The target was a bacterial winged helix-turn-helix domain-containing protein.

Target sequence: MQETIGMTAGLVWNYLNTNGPATTLKLKSALGISNSQLHLALGWLARENKIEITQLKHTCRISLGQ

Starting antibody Fv, with heavy chain (HC) and light chain (LC) each numbered sequentially: VH: QVQLQESGPGLVKPSETLSLTCTVSGGSVSSRSYFWGWIRQPPGKGLEWIGSIYYRGLTYYNPSLKSRVTISVDTSKNQFSLKMNSMTAADTAVYYCARIDYISSSYSPFLISLYLRYWGQGTLVTVSS VL: QSALTQPPSVSGAPGQRVAISCTGSSANIGAGDDVHWYQQLPRTAPKLLIYGNSKRPSGVPDRFSGSQSGTSASLVITGLQPEDEADYFCQSSNDYTFHVVFGTGTKVTVL

In silico complex, binder last:
């Protein structure tokens, strides 16, 4: 059974709210989601202004907006 | 087909910790498809969501209770549990466990909505001095 | 955080129509939270009655219907029967927090 974008977005948002900023690798391992599930959710959350994506040299750091 | 059954003590002294267990049959507590929740209802009053647990042990709590609630899962027994510290008379209630399902929101396919599909029968917990 | 507001009670005679409102805000119902409804018969656990604003699970009679508009939702019971005398709760969730919020509850009395 596949998770919806909405479900994955909620998992990411709650993780960041509880644990603070995290890299994409940390989010994948902590939530048990695929790279494609993560990036679809990040795209949605970013469009909704719920997160900020900070590009680092070799990864992205994700944090809640505001 | 899915059945949930609460178990635990019916009487707790003030300041003590409540410990309840929900045994699930007809489904898996480790499924990615569902959350597993605890709800309470003081006698003659309304329903209050306490918290939920999801795949990989991820937990979500009512902010008003968060500081004294812990929900956990035991996959080998197909159970999930509630611990609530510092019980007072105000915590006297019927405690329910439930399976929480989700659907895409009617407002947007990129949002979800949670609802309580199956409920246990409930167990009365009395906090008495 | 904020509870959904329901009237404390409504009543009707057998065969009549009753409606129960569930009033939220622009932050929950008005922001795309669906509304779900539960029936709680005396001395029993709640039972899912309506989900996703208007969907009936198998076994729920079609005289129960739900709707949502703006910041409010409504449960309508047509052809009211004595066994419909119960407490009714609406419920919503926040999409990103996964928090579950119940309404204040409505007692339906069949006259």
């Amino acid at each position: 059974m596949q998770e919806t974008i909405g479900m994955t977005a909620g998992l990411v948002w709650n993780y960041l709210n509880t644990n603070g900023p995290a890299t994409t690798l940390k989010l994948k391992s902590a939530l048990g989601i695929s790279n494609s599930q993560l990036h679809l959710a990040l795209g949605w959350l970013a469009r909704e202004n719920k997160i900020e994506i900070t590009q680092l040299k070799h990864t992205c750091r994700i944090s809640l907006g505001q | 087909q899915v059945q949930l059954q609460e178990s635990g003590p019916g009487l707790v002294k003030p300041s003590e910790t409540l410990s309840l267990t929900c045994t699930v049959s007809g489904g898996s507590v480790s499924s990615r498809s569902y959350f597993w929740g605890w709800i309470r209802q003081p006698p003659g009053k309304g329903l209050e969501w306490i918290g939920s647990i999801y795949y990989r042990g991820l937990t979500y709590y009512n902010p008003s209770l968060k500081s004294r609630v812990t929900i956990s899962v035991d996959t080998s027994k197909n159970q999930f549990s509630l611990k609530m510290n510092s019980m007072t008379a105000a915590d006297t209630a019927v405690y329910y466990c439930a399976r929480i399902d989700y659907i895409s929101s009617s407002y947007s396919p990129f949002l979800i909505s949670l609802y309580l599909r199956y409920w246990g029968q409930g167990t009365l917990v009395t906090v008495s001095s | 955080q904020s509870a959904l507001t329901q009237p404390p009670s409504v009543s009707g005679a057998p065969g009549q129509r009753v409606a129960i409102s569930c009033t939220g805000s622009s932050a929950n119902i008005g922001a795309g939270d669906d509304v779900h409804w539960y029936q709680q018969l005396p001395r029993t656990a709640p039972k899912l009655l309506i989900y996703g604003n208007s969907k009936r699970p198998s076994g729920v009679p079609d005289r129960f219907s739900g709707s949502q508009s703006g910041t409010s939702a409504s449960l309508v019971i047509t052809g009211l029967q004595p066994e419909d005398e119960a407490d009714y709760f609406c419920q919503s969730s926040n999409d990103y927090t996964f928090h579950v919020v119940f309404g204040t509850g409505t007692k339906v009395t069949v006259l």

All structures and binding effects described here were computed, and only experiments could confirm them.

Swapping in HC p.Tyr54Phe and HC p.Phe110His left the binder, by prediction, about as good as the starting design, which remained the reference. HC Phe54 lay against target Met7 and Leu11 just as the tyrosine had. HC His110 kept the phenylalanine's contact with target Trp44, lost that with Ile5 and hydrogen-bonded to Glu48. LC Tyr96 also switched its hydrogen bond from target Trp44 to Glu48. New polar contacts may have offset the lost packing.

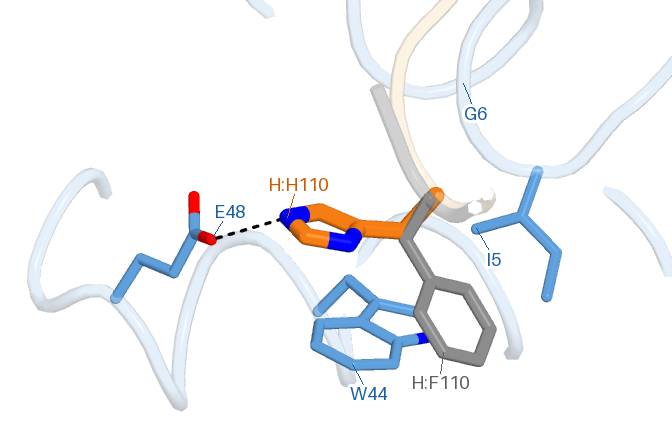
HC p.Phe110His near target Ile5, Trp44 and Glu48, with the old side chain gray, the new one orange and target residues blue. Dashes in these pictures mark polar contacts in a single prediction; only those that persist from model to model count as bonds in the text.

LC p.Phe98Thr was likely, relative to the reference, to be highly detrimental to binding. The phenylalanine in CDR-L3 had covered Met7, Gly10 and Leu11 on a target helix, and the mutant yielded no reliable bound structure. Glycine leaves room for a flat ring to lie close against a helix, and a small polar threonine probably could not fill that space.

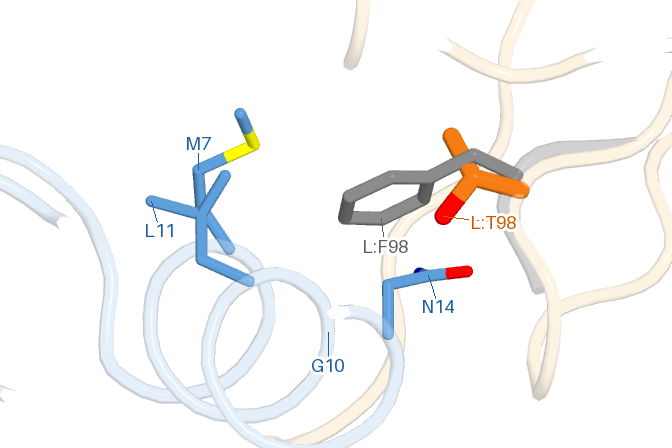
LC p.Phe98Thr laid onto the reference pose, with target Met7, Gly10, Leu11 and Asn14.

For HC p.Phe35Tyr with LC p.Phe98Val, the computed effect on binding was strongly unfavorable. Both phenylalanines had touched target Met7, and again the complex could not be modelled with confidence. Valine is nonpolar but, like threonine, much smaller than phenylalanine, which suggested that size mattered at LC position 98. The added hydroxyl at HC position 35 could not be judged separately.

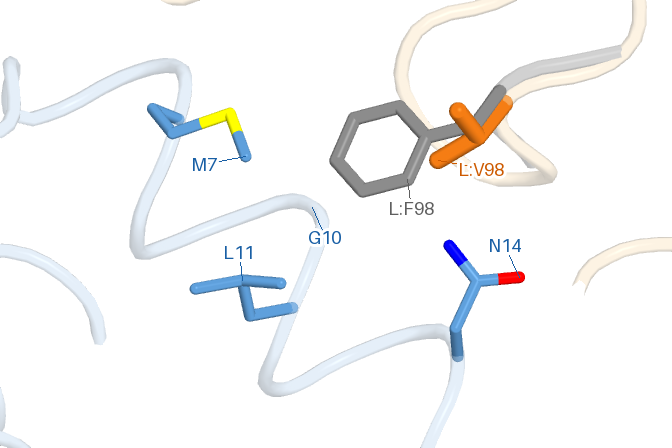
LC p.Phe98Val laid onto the reference pose, with target Met7, Gly10, Leu11 and Asn14.

As a result of HC p.Ser104Arg, much predicted affinity was lost. The serine in CDR-H3 had made no consistent contact with the target, and no trustworthy pose emerged for the mutant. A long, charged side chain may have been hard to accommodate, but there were no contacts to show why.

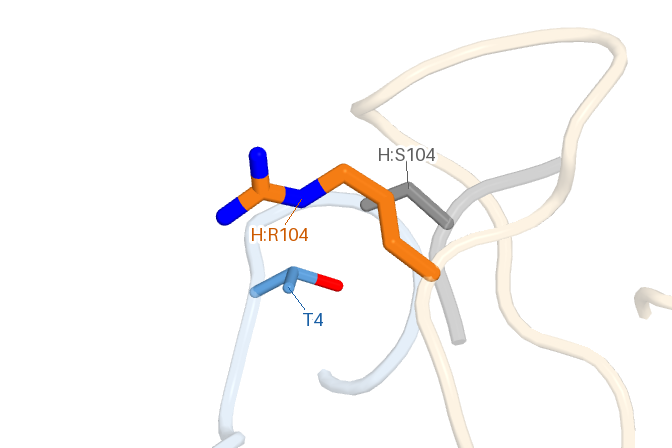
HC p.Ser104Arg beside target Thr4.

Once HC p.Ser33Asp and LC p.Asp95Ser were in the sequence, predicted affinity was higher, and this mutant became the reference. HC position 33 had no stable target contact before or after. LC Asp95 had grazed target Gly10, and the serine grazed both Gly6 and Gly10. Removing a charge beside this nonpolar surface may have helped, but such faint contacts explained little, and neither replacement could be credited alone.

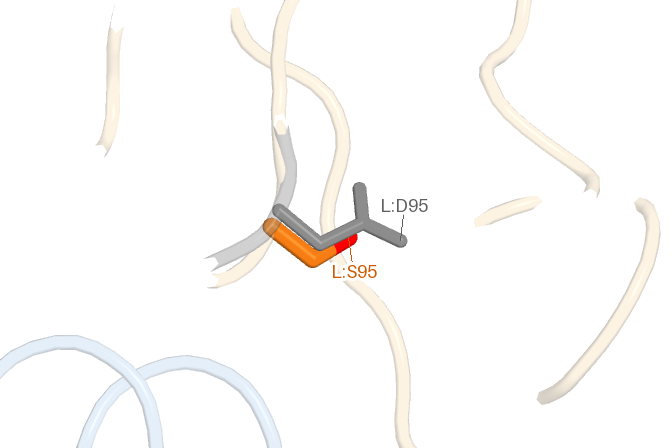
LC p.Asp95Ser, with no target residue close enough to be drawn.

Adding HC p.Ser104Asp to the binder was expected to make binding much weaker. In the new reference, HC Ser104 formed a hydrogen bond involving backbone with target Glu3. The aspartate lost it and only brushed target Thr4, while HC Pro109 came away from target Gln2. Repulsion from Glu3 was plausible, but since arginine had also fared badly, the position may have tolerated neither charge.

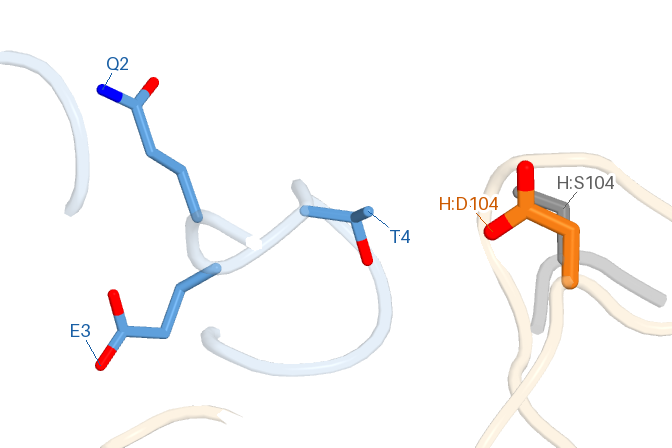
HC p.Ser104Asp near target Gln2, Glu3 and Thr4.

Swapping in HC p.Arg32Tyr and HC p.Phe35Ile gave a weaker predicted binder. The arginine in CDR-H1 had hydrogen-bonded to the backbone of target Gly32. The tyrosine instead lay against target Thr4, Met7, Leu11 and Ile33, with hydrogen bonds to Thr8 and the Thr4 backbone. HC Ile35 still touched target Met7, and HC Tyr54 and Arg56 reached target Leu31, but LC Phe98 lost target Leu11. A wider spread of contacts was therefore no guarantee of improvement, perhaps because it disturbed existing packing.

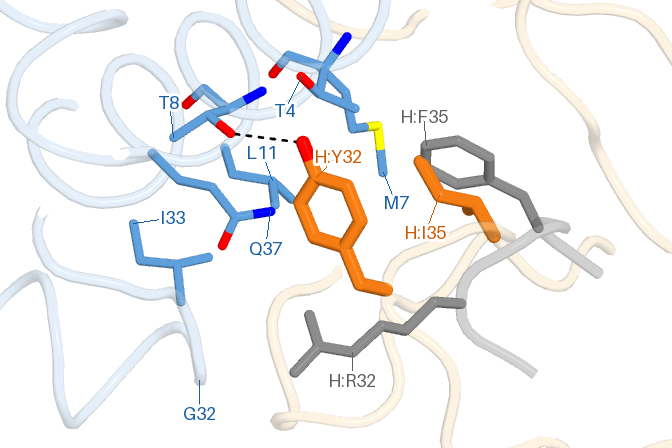
HC p.Arg32Tyr and p.Phe35Ile with target Thr4, Met7, Thr8, Leu11, Gly32 and Ile33.

HC p.Ser104Leu was likely, relative to the reference, to be beneficial for binding, and it was carried forward. The leucine gave up the hydrogen bond to target Glu3 and settled against Thr4, while HC Arg32 gained a salt bridge to that glutamate. These gains apparently outweighed lost contacts between HC Pro109 and target Gln2 and between LC Phe98 and target Met7. Unlike arginine or aspartate, leucine could cover the nonpolar part of a threonine without burying a charge, which may explain the contrast.

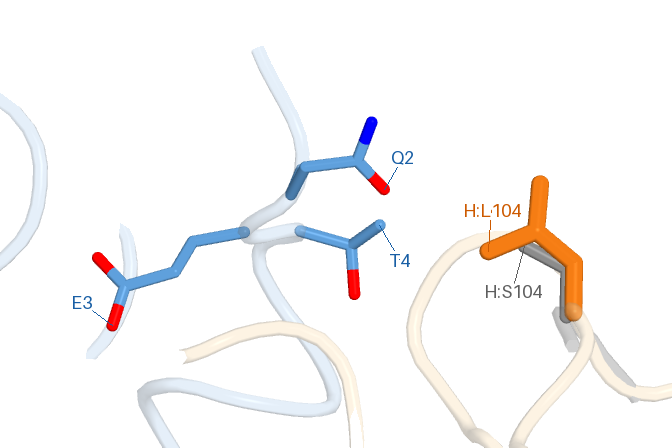
HC p.Ser104Leu near target Gln2, Glu3 and Thr4.

For HC p.Tyr54Phe with HC p.Gly57Asp, the computed effect on binding was favorable, and the pair joined the reference. The ring at HC position 54 stayed on target Met7 and Leu11, while HC position 57 made no lasting contact as either residue. HC Arg32 moved its hydrogen bond from the backbone of target Gly32 to that of Leu31, and HC Arg56 let go of target Ser29 and Gly32. Dropping a hydroxyl may have suited the nonpolar patch, but the same replacement had been part of a neutral pair earlier, and the aspartate might have acted by reshaping CDR-H2.

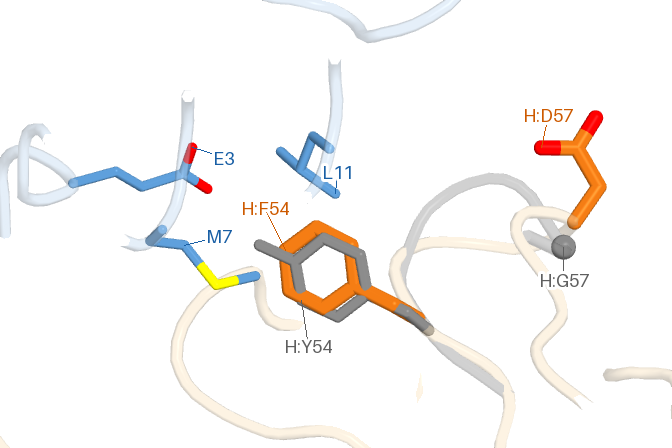
HC p.Tyr54Phe and p.Gly57Asp with target Glu3, Met7 and Leu11.

As a result of LC p.Tyr96Val, predicted affinity fell sharply. The tyrosine had rested against target Trp13, Leu45 and Lys50 and hydrogen-bonded to Trp44. Valine kept only the Trp13 contact and a backbone-mediated hydrogen bond with target Asn14. The binder shifted, with HC Arg32 losing target Glu3 and Leu31, and HC Phe35 sliding from target Met7 to Leu11. The tyrosine's reach and hydroxyl thus seemed to anchor the whole pose.

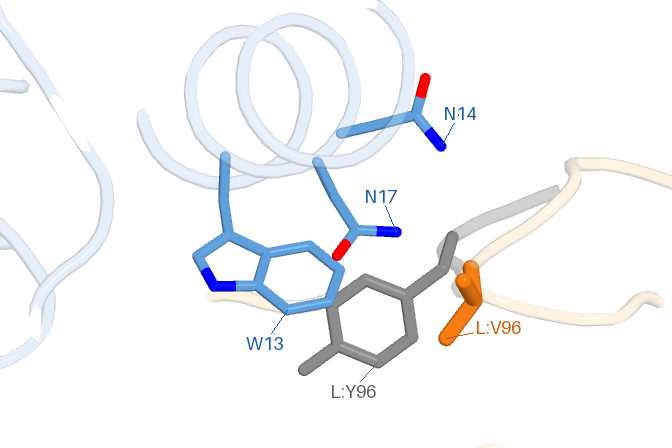
LC p.Tyr96Val with target Trp13, Asn14 and Asn17, the old binder laid onto the new pose.

Once HC p.Arg32His and HC p.Ser108Phe were in the sequence, predicted affinity was far lower. The histidine hydrogen-bonded to the backbone of target Leu31 and Gly32 but lacked the arginine's salt bridge to Glu3. HC Ser108 had grazed target Trp44, whereas the phenylalanine found no regular partner, and HC Leu104 moved from target Thr4 to Gln2 and Glu3. Histidine is shorter than arginine and mostly uncharged, so the missing salt bridge was a plausible cause, though not an isolated one.

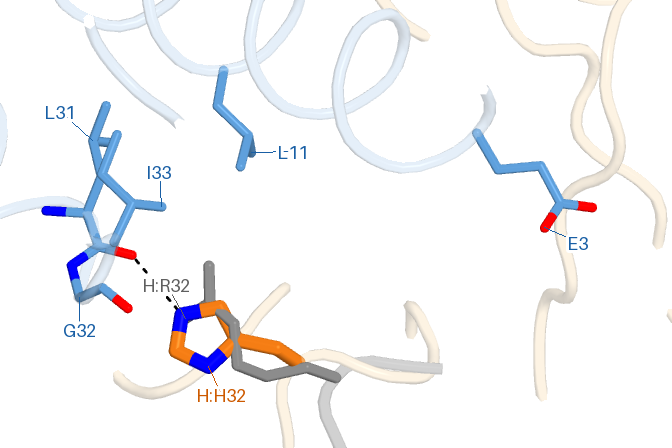
HC p.Arg32His near target Glu3, Leu31, Gly32 and Ile33.

Adding HC p.Phe110Leu to the binder was expected to weaken binding greatly. Leucine touched target Ile5 and Trp44, as phenylalanine had, so the contacts alone did not explain the drop. A flat ring may have fitted against the tryptophan better than a branched chain, in keeping with the earlier tolerance of histidine.

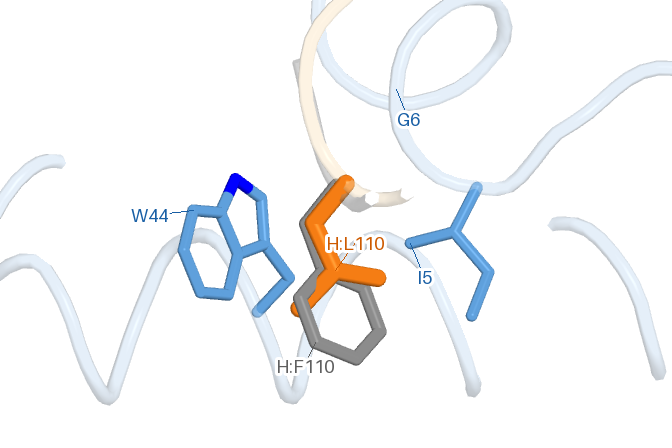
HC p.Phe110Leu against target Ile5, Gly6 and Trp44.

Swapping in HC p.Phe110Tyr and LC p.Thr97Asn left a much weaker predicted binder. The pose shifted, and HC position 110 left target Ile5 and Trp44 for Trp13, Leu45, Glu48 and Lys50, largely the surface that LC Tyr96 had occupied in the reference. LC Thr97 had rested on target Trp13, but the asparagine only skimmed Asn14. HC Arg32 also lost its salt bridge. Either replacement could have driven the rearrangement, so a ring at HC position 110 was not sufficient by itself.

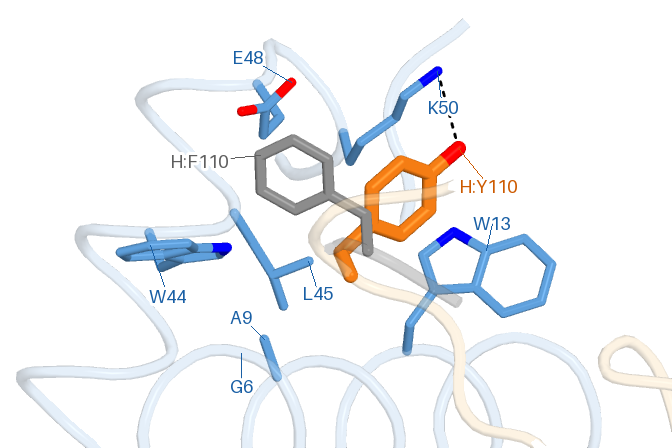
HC p.Phe110Tyr with target Trp13, Trp44, Leu45, Glu48 and Lys50, the old binder laid onto the new pose.

HC p.Asp33Ile with HC p.Ser108Asp was likely, relative to the reference, to be very detrimental to binding. HC position 33 exchanged a faint contact with target Met1 for one with Met7. HC Asp108 pressed against target Trp44, which the serine had only grazed, and HC Phe110 gained a main-chain hydrogen bond with target Gly6. Placing a carboxylate against tryptophan may have been costly, although removing HC Asp33 could also have contributed.

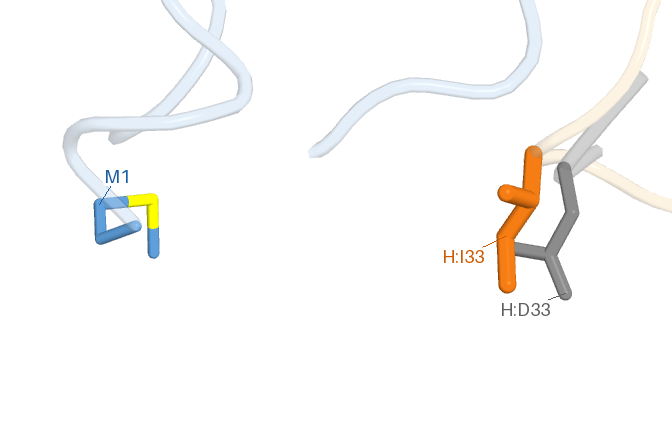
HC p.Asp33Ile near target Met1.

For HC p.Phe54Tyr with LC p.Thr97Ala, the computed effect on binding was markedly unfavorable. The restored tyrosine still touched target Met7 and Leu11, and the alanine still touched target Trp13. However, HC Arg32 lost its salt bridge, and HC Leu104 slipped from target Thr4 to Glu3. Since tyrosine had served in earlier references, thinner packing from the alanine was a reasonable suspect, but the pair did not separate the causes.

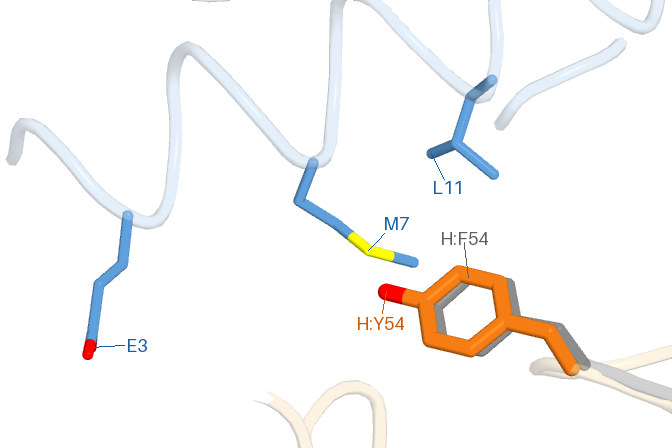
HC p.Phe54Tyr with target Glu3, Met7 and Leu11.

As a result of HC p.Leu58Val and HC p.Tyr102Val, a great deal of predicted affinity was lost. The leucine had contacted target Leu31 and the tyrosine target Met7, and the mutant gave no dependable bound model. Both replacements shortened a side chain, probably leaving these nonpolar residues less well covered.

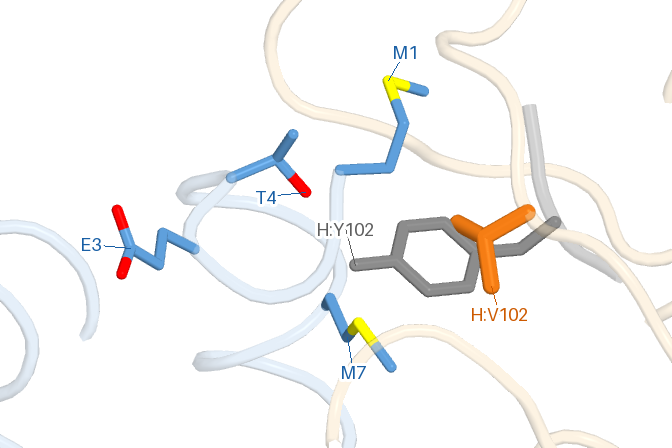
HC p.Tyr102Val with target Met1, Glu3, Thr4 and Met7.

The best design overall carried HC p.Ser33Asp, p.Tyr54Phe, p.Gly57Asp and p.Ser104Leu, together with LC p.Asp95Ser. It was predicted to bind far better than the starting design, with a confidently modelled interface.

Final sequence: VH: QVQLQESGPGLVKPSETLSLTCTVSGGSVSSRDYFWGWIRQPPGKGLEWIGSIFYRDLTYYNPSLKSRVTISVDTSKNQFSLKMNSMTAADTAVYYCARIDYILSSYSPFLISLYLRYWGQGTLVTVSS VL: QSALTQPPSVSGAPGQRVAISCTGSSANIGAGDDVHWYQQLPRTAPKLLIYGNSKRPSGVPDRFSGSQSGTSASLVITGLQPEDEADYFCQSSNSYTFHVVFGTGTKVTVL

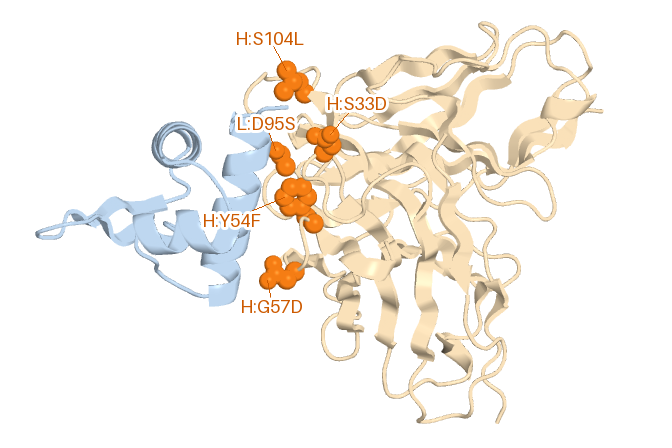
The whole final complex, with the target pale blue, the binder pale orange and side chains that differ from the start as orange spheres.

The predictions favored large, mostly aromatic side chains over the target's helical face at Gly6, Met7, Gly10 and Leu11, supplied by LC Phe98 and HC Phe35, Phe54, Tyr102 and Ile112. They also favored a long, hydrogen-bonding tyrosine at LC position 96 to reach target Trp13, Trp44, Leu45 and Lys50, and phenylalanine at HC position 110 against target Ile5 and Trp44. At the edges, the preferred design placed HC Leu104 on target Thr4, HC Arg32 on target Glu3, HC Leu58 on target Leu31 and LC Thr97 on target Trp13.

The clearest changes to avoid, by prediction, were shrinking LC Tyr96 or Phe98, putting leucine at HC position 110 and placing either charge at HC position 104. Paired replacements argued more tentatively for keeping HC Arg32, LC Thr97 and a small neutral residue at HC position 108. Extra contacts did not pay when they came at the expense of the established ones.